# Antibody contacts on an archaeal 4VR domain

One lysine stands out on the target, a 4-vinyl reductase (4VR) domain-containing protein from Archaea. The starting antibody Fv meets it with glutamates from both the heavy and light chains, at a site that spans helices, strands and loops. All structures and effects described here come from computation, and none has been confirmed by experiment.

Target: MSLTLSEERSCLYASGDILGKEMAKKLNKVKNVEDFLSEILSKGKDLLSFEYEMTGENEAYIVIKKSIFWEIVDKTSIYKIKKAGCTSERLFLETALRDFFPRAMVLKSGCRAEGDDRCRLKLYLEKID

Starting design: VH: QVQLQQSGAELVRAGSSVKMSCKASGYTFTSDEINWVKQRPGQGLEWIGYIFQLSDSISYNEKFKGKTTLTVDRSSSTAYMQLRSLTSEDAAVYFCARKSINHKKYVFDKFISWGQGTTLTVSS VL: DIQMTQTTSSLSASLGDRVTISCRASQDVYYELNWYQQKPDGTVKLLIYYARFLASGVPSRFSGSGSGTDYSLTISNLEHEDIATYFCQQDLSELGTFGGGTKLEIK

Here is the predicted structure of the unmutated complex.
Amino acid sequence: MSLTLSEERSCLYASGDILGKEMAKKLNKVKNVEDFLSEILSKGKDLLSFEYEMTGENEAYIVIKKSIFWEIVDKTSIYKIKKAGCTSERLFLETALRDFFPRAMVLKSGCRAEGDDRCRLKLYLEKID
Amino acid sequence: QVQLQQSGAELVRAGSSVKMSCKASGYTFTSDEINWVKQRPGQGLEWIGYIFQLSDSISYNEKFKGKTTLTVDRSSSTAYMQLRSLTSEDAAVYFCARKSINHKKYVFDKFISWGQGTTLTVSS
Amino acid sequence: DIQMTQTTSSLSASLGDRVTISCRASQDVYYELNWYQQKPDGTVKLLIYYARFLASGVPSRFSGSGSGTDYSLTISNLEHEDIATYFCQQDLSELGTFGGGTKLEIK
């Protein structure tokens, strides 16, 4: 049974969320955002690798270097589900980070599907009013 | 800063075609999606499709595939939408909307600009 | 395709009131949801992106909330300039679909 483009897109979004939850179970000693990023780079490098710069105590700017989500997009579809690649990366990181910090936000700053040369993300902890 | 100027109102006979334009100023088209949106009188917004100039990335709402052709002229920074085989159901205001895709370090705002709309009237 | 539903097609409220406009998606849109304002003259502008962030130049009396399939736009301290129709849009998929709109009238 083959999947439609809509089903492939939905599967890719769900895989980001599911993989994020599973990744969080494997992480230890996460006290802040930088610990989290270090743990992902160590234990999750087969799924996602990136460079990052801390821009505040719990705020980081990320440039994606390698992504299983984009490997899937590049192999299985032309550009018709490319936005799912960027969204899945965001969901993977946000879902994993929220396991430690429920206020976590991950935003897209740049995306390969939208004409950027790389996916670029911002991670931060949303302030409580 | 970015201005989208759409072509003027059209009155066109049923069965014929129309081509309307959306001209951008203040940047080049190379990095942006130009989206097209239909609004029938007193009704909501309906996405038609987008065109992304850097690649052959054109995506249509399935409802509009046989009705619509999207094109871009890079040299004039102008996007075009052609509607064919016009009927009264095509009478509407048509908007173009630019979705910014500029990557800048530490800039996370989303920027979406709309043109003023082109009113299409179809006569029998 | 992702269906966006705004069940309230029109609202009437008084100056200074607080109103909430609802939007429901047919599936989780993971905060990839925008709100737009269309003035009576037909002009459209972005109000809220990522379900909660104000677009540049938008007054702080506008706010967005929600998660999963259920999202809301709240307008506090209504002013005459807020007479408009408000649309939600999911921005998750290639086909960015819109809600049907909610027309706000002020008495």

Residues are numbered sequentially along each chain, without an antibody numbering scheme. Each candidate is made from, and compared with, the working design, the best one so far.

## Contacts with the target's helices and strands

The first candidate combines heavy-chain S57L with light-chain Y31T. Ser57 rests against target Tyr79, while Tyr31 lies along target Arg98 and hydrogen-bonds to it. Predicted binding is unchanged, and neither mutation is kept. Leu57 only grazes the target, and Thr31 gives up Arg98 for a faint contact with target Arg90, suggesting that the original contacts contribute little.

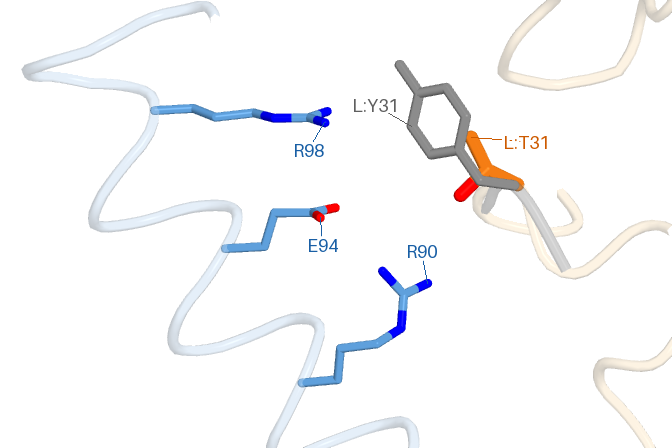
Light-chain Y31T with target Arg90, Glu94 and Arg98; in the close-ups the old side chain is gray, the new one orange and the target's residues blue. Here and below, any dashes link polar atoms that lie close in one sampled model; only those that persist from model to model count as bonds in the text.

Heavy-chain F108H is next paired with light-chain Y30G. Phe108 sits against target Tyr61, Ser109 and Lys122; Tyr30 covers target Leu91 and makes a backbone hydrogen bond to target Arg90. The pair is predicted to impair binding severely. His108 shifts to target Leu107, and Gly30 retains only the backbone bond. Lost aromatic packing is a plausible cause, although this candidate cannot separate the two positions.

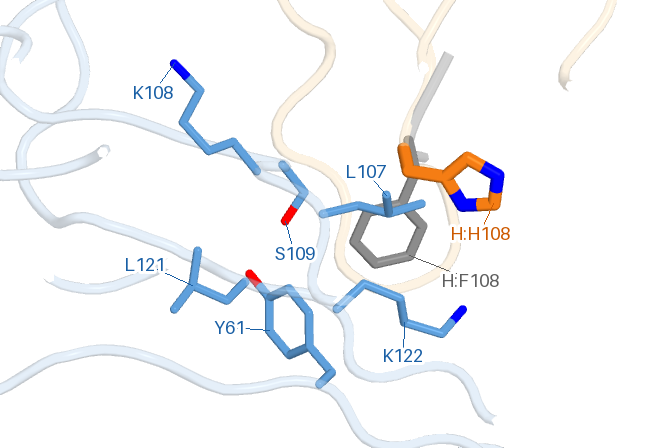
Heavy-chain F108H with target Tyr61, Leu107, Ser109 and Lys122.

Light-chain Y50Q replaces a tyrosine that lies on target Leu107 and hydrogen-bonds to the backbone of target Lys108. Predicted binding is greatly reduced. Gln50 still touches Leu107 but loses the hydrogen bond, and target Lys83 trades its salt bridge with heavy-chain Glu33 for one with light-chain Asp91. The rigid ring probably holds the hydroxyl at the target backbone, a geometry that flexible glutamine does not reproduce.

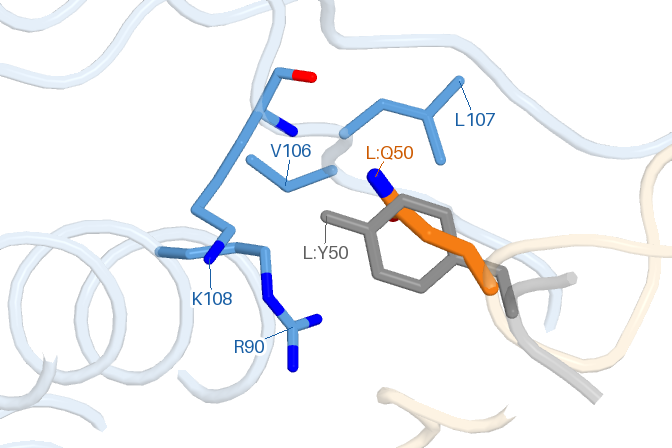
Light-chain Y50Q with target Arg90, Leu107 and Lys108.

Heavy-chain S57A and light-chain E32F together alter the serine beside target Tyr79 and a glutamate that forms salt bridges with target Arg90 and Lys108. This candidate is expected to reduce affinity sharply. The Fv cannot be placed reliably, so its new contacts are unknown. Putting an uncharged ring between two positive side chains may be responsible.

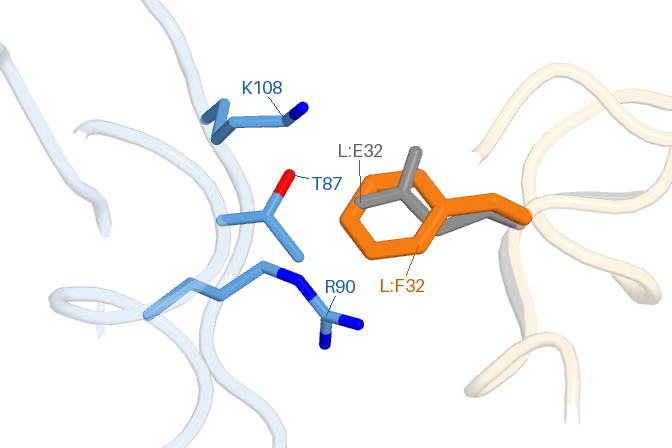
Light-chain E32F, laid onto the earlier design's pose, with target Thr87, Arg90 and Lys108.

## CDR-H2, CDR-L2 and CDR-L1

Heavy-chain F52D removes a ring from target Glu114 and Gly115, while light-chain Y50L removes the tyrosine at target Leu107 and Lys108. The combination is predicted to be strongly deleterious, and no dependable binding mode emerges. Either mutation could contribute: aspartate may repel Glu114, and the leucine side chain cannot hydrogen-bond to the Lys108 backbone.

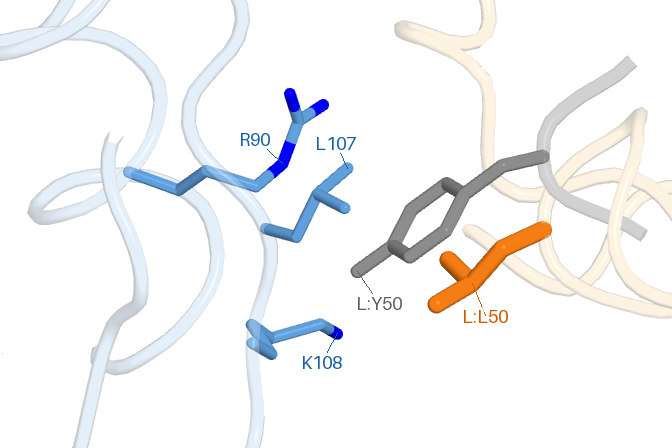
Light-chain Y50L with target Arg90, Leu107 and Lys108.

Another candidate joins heavy-chain F52Y, at the ring over target Glu114 and Gly115, with light-chain F53L, at the ring on target Leu107. It is predicted to improve binding and becomes the working design. Tyr52 lies against target Ala113 and Glu114, Leu53 maintains the Leu107 contact, and light-chain Tyr50 now also reaches target Arg90, although heavy-chain Lys99 loses its salt bridge to Glu114. A hydroxyl may suit the polar loop, and leucine may fit the hydrophobic strand better, but neither mutation can be credited alone.

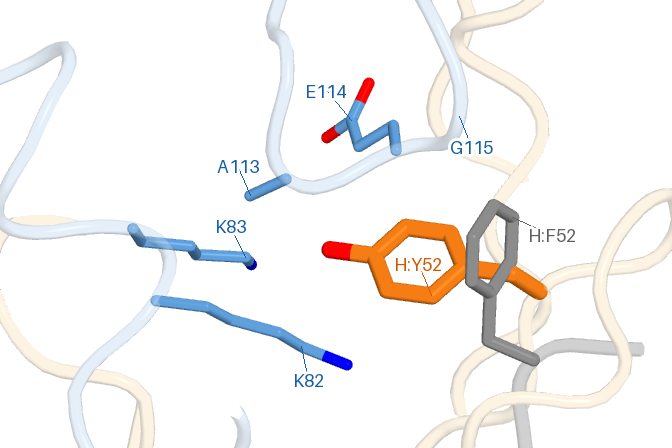
Heavy-chain F52Y with target Lys83, Ala113, Glu114 and Gly115.

Light-chain Y31D puts an acid in place of the tyrosine that contacts target Arg98. This mutation is expected to enhance affinity and is carried forward into the working design. Asp31 forms a salt bridge with Arg98, which apparently outweighs repulsion from nearby target Glu94. Elsewhere, the bridge from heavy-chain Lys99 to target Glu114 returns and light-chain Gln27 hydrogen-bonds to target Ser10, while light-chain Arg52 loses its bridge to target Glu126.

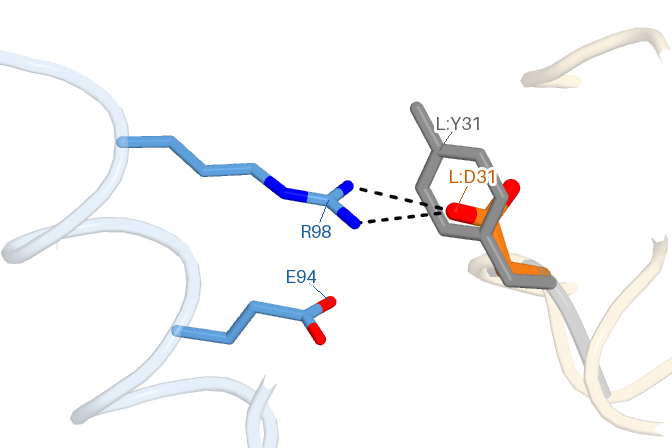
Light-chain Y31D with target Glu94 and Arg98.

## The lysine-rich patch and its surroundings

Heavy-chain F29L is combined with light-chain E94D. Phe29 has no lasting target contact, whereas the light-chain glutamate now pairs with target Arg9, lies against target Lys83 and hydrogen-bonds to the backbone of target Lys82 and Lys83. The candidate is predicted to be neutral and is set aside. Leu29 remains out of contact, and the shorter Asp94 keeps only the packing against Lys83.

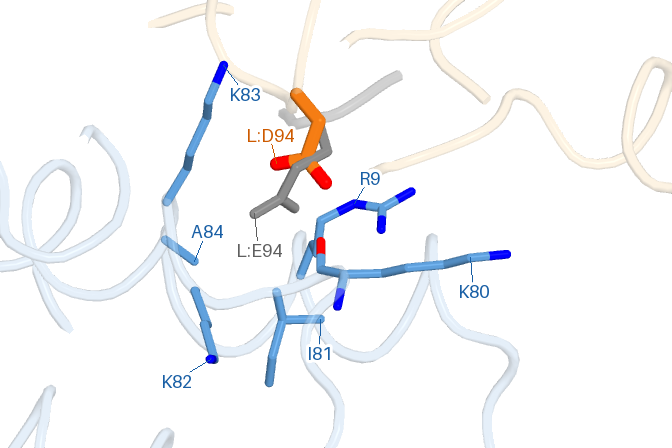
Light-chain E94D, from the F29L/E94D candidate, with target Arg9, Lys82 and Lys83.

Light-chain E94D alone shortens the same link to target Arg9, Lys82 and Lys83. Predicted binding is again unchanged, and glutamate stays. Asp94 rests against target Lys80 and Lys83, and heavy-chain Glu62 gains a salt bridge to Lys80. A negative charge near this basic patch may matter more than its exact partners.

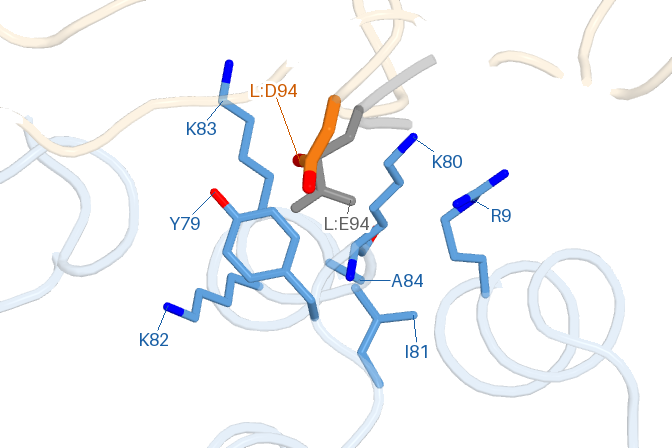
Light-chain E94D with target Arg9, Lys80, Lys82 and Lys83.

Heavy-chain S57A, now by itself, changes a serine that has no persistent target contact in the working design. It is predicted to be neutral and is not adopted. Ala57 likewise makes no lasting contact. This points to light-chain E32F as the likelier cause of the predicted loss with S57A/E32F, although the background has since changed.

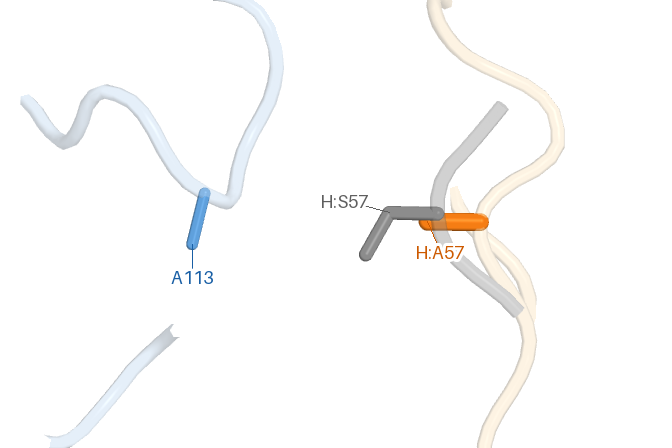
Heavy-chain S57A with target Ala113.

## CDR-H3 and the neighboring loops

Heavy-chain I101L alters an isoleucine resting on target Glu114, and the accompanying light-chain Y50N replaces the tyrosine at target Arg90, Leu107 and Lys108. Together they are predicted to impair binding. The Fv shifts, with Leu101 extending to target Lys108 and Gly110, while Asn50 retains only Leu107. Loss of the tyrosine's backbone hydrogen bond would fit the Y50Q result, but a contribution from I101L cannot be excluded.

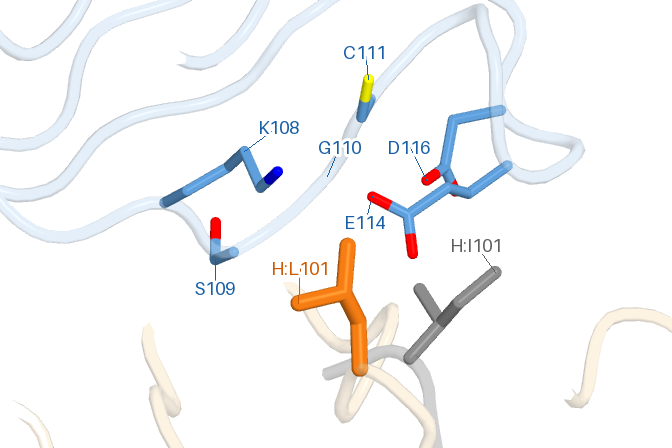
Heavy-chain I101L with target Lys108, Gly110 and Glu114.

Light-chain L92G removes a side chain that touches target Tyr13 and Thr87, from a residue whose backbone hydrogen-bonds to Tyr13. Predicted binding is essentially unchanged, and leucine is retained. Gly92 loses the packing but preserves the hydrogen bond, so the main chain may be the more useful part of this residue.

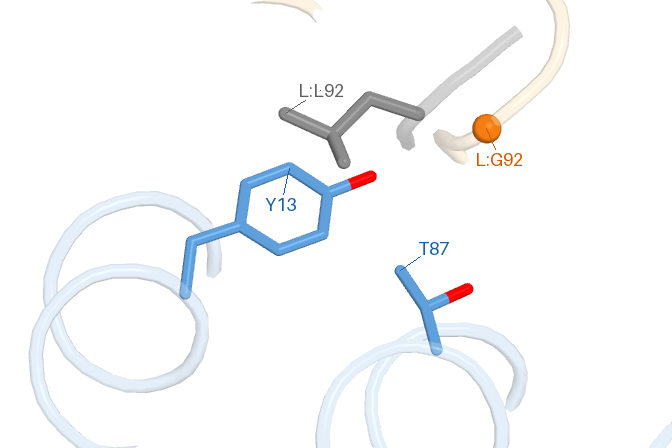
Light-chain L92G with target Tyr13 and Thr87.

Light-chain D31M replaces the aspartate that pairs with target Arg98 near target Glu94. It is expected to reduce affinity, so aspartate stays. Met31 merely brushes Arg98, and the heavy chain loses contacts from His103 to target Arg120 and from Lys105 to target Lys122. Together with the tyrosine and threonine results, this suggests that charge pairing is what distinguishes aspartate here.

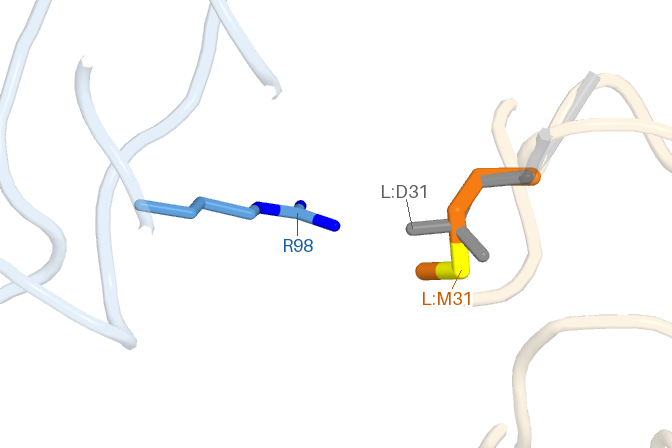
Light-chain D31M with target Arg98.

Heavy-chain Y106S trims a tyrosine that hydrogen-bonds to target Glu53 and covers target Thr55. The mutation is predicted to be neutral and is not kept. Ser106 only skims target Thr55 and Glu59. New backbone hydrogen bonds, from heavy-chain His103 to target Ser109 and from heavy-chain Lys104 to target Lys122, may compensate.

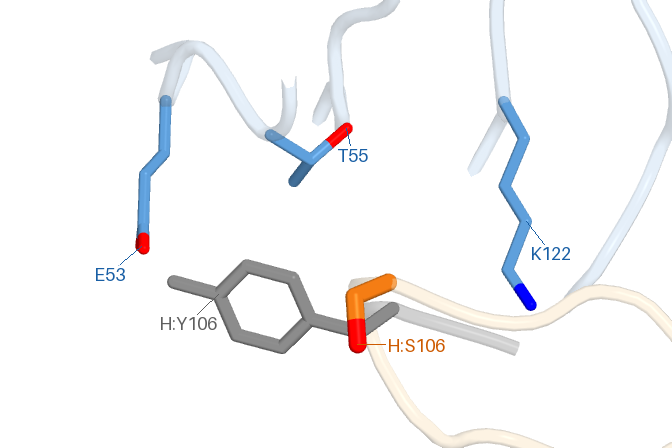
Heavy-chain Y106S with target Glu53, Thr55 and Lys122.

Heavy-chain F108H returns alone, at a ring that now contacts target Leu107, Ser109 and Lys122. Predicted binding is unchanged, and phenylalanine remains. His108 keeps Leu107 and Ser109 and adds a hydrogen bond to the backbone of target Lys108. The large predicted loss with F108H/Y30G therefore more likely reflects light-chain Y30G or the combination, though the backgrounds differ.

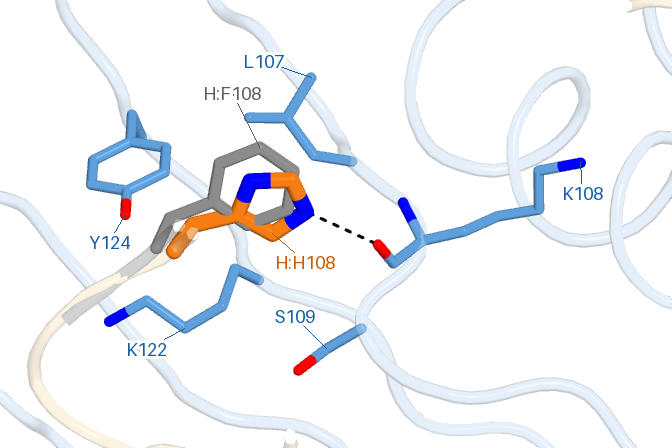
Heavy-chain F108H with target Leu107, Lys108, Ser109 and Lys122.

Heavy-chain L54K/K104D changes a leucine with no lasting target contact and a lysine that grazes target Tyr61 and Lys122. The pair is predicted to be neutral and is not adopted. Lys54 stays out of contact, and Asp104 makes a backbone hydrogen bond to Lys122. Such a bond needs no particular side chain, which may explain why the charge reversal is tolerated.

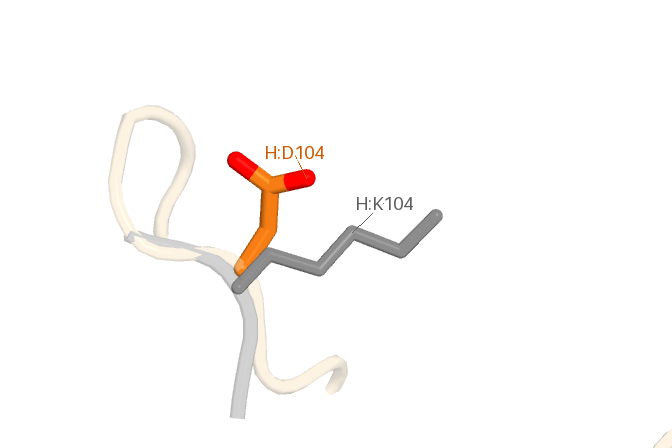
Heavy-chain K104D, with no target residue close enough to be drawn.

## The resulting interface

The best design overall carries heavy-chain F52Y and light-chain Y31D/F53L. Its predicted binding is improved over the start, and its modelled interface is moderately confident.

Final design: VH: QVQLQQSGAELVRAGSSVKMSCKASGYTFTSDEINWVKQRPGQGLEWIGYIYQLSDSISYNEKFKGKTTLTVDRSSSTAYMQLRSLTSEDAAVYFCARKSINHKKYVFDKFISWGQGTTLTVSS VL: DIQMTQTTSSLSASLGDRVTISCRASQDVYDELNWYQQKPDGTVKLLIYYARLLASGVPSRFSGSGSGTDYSLTISNLEHEDIATYFCQQDLSELGTFGGGTKLEIK

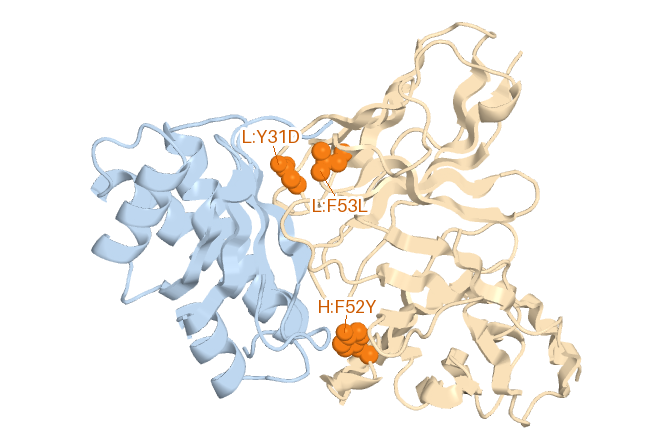
The whole final complex, with the target pale blue, the binder pale orange and the side chains that differ from the start as orange spheres.

The predictions favor a binder that meets this target's basic residues with acids and its exposed strand with well-placed packing. The clearest preferences lie in the light chain: tyrosine at 50, spanning target Arg90, Leu107 and the Lys108 backbone, and aspartate at 31, facing target Arg98. Paired mutations also suggest keeping light-chain Glu32 between target Arg90 and Lys108, and light-chain Tyr30 over target Leu91. Heavy-chain Tyr52 at the target's Glu114 loop and light-chain Leu53 on target Met105, Leu107 and Ile128 are favored as a pair.

Heavy-chain Glu33, Lys99 and Lys105 form modelled salt bridges with target Lys83, Glu114 and Glu53, respectively, but are untested by mutation. Heavy-chain positions 57, 106 and 108 and light-chain positions 92 and 94 accept the substitutions tried singly, without predicted gain. The predictions argue against replacing light-chain Tyr50 with a nonaromatic residue or removing the charge at light-chain 31, and, less directly, against glycine at light-chain 30, a hydrophobic ring at light-chain 32 or an acid at heavy-chain 52.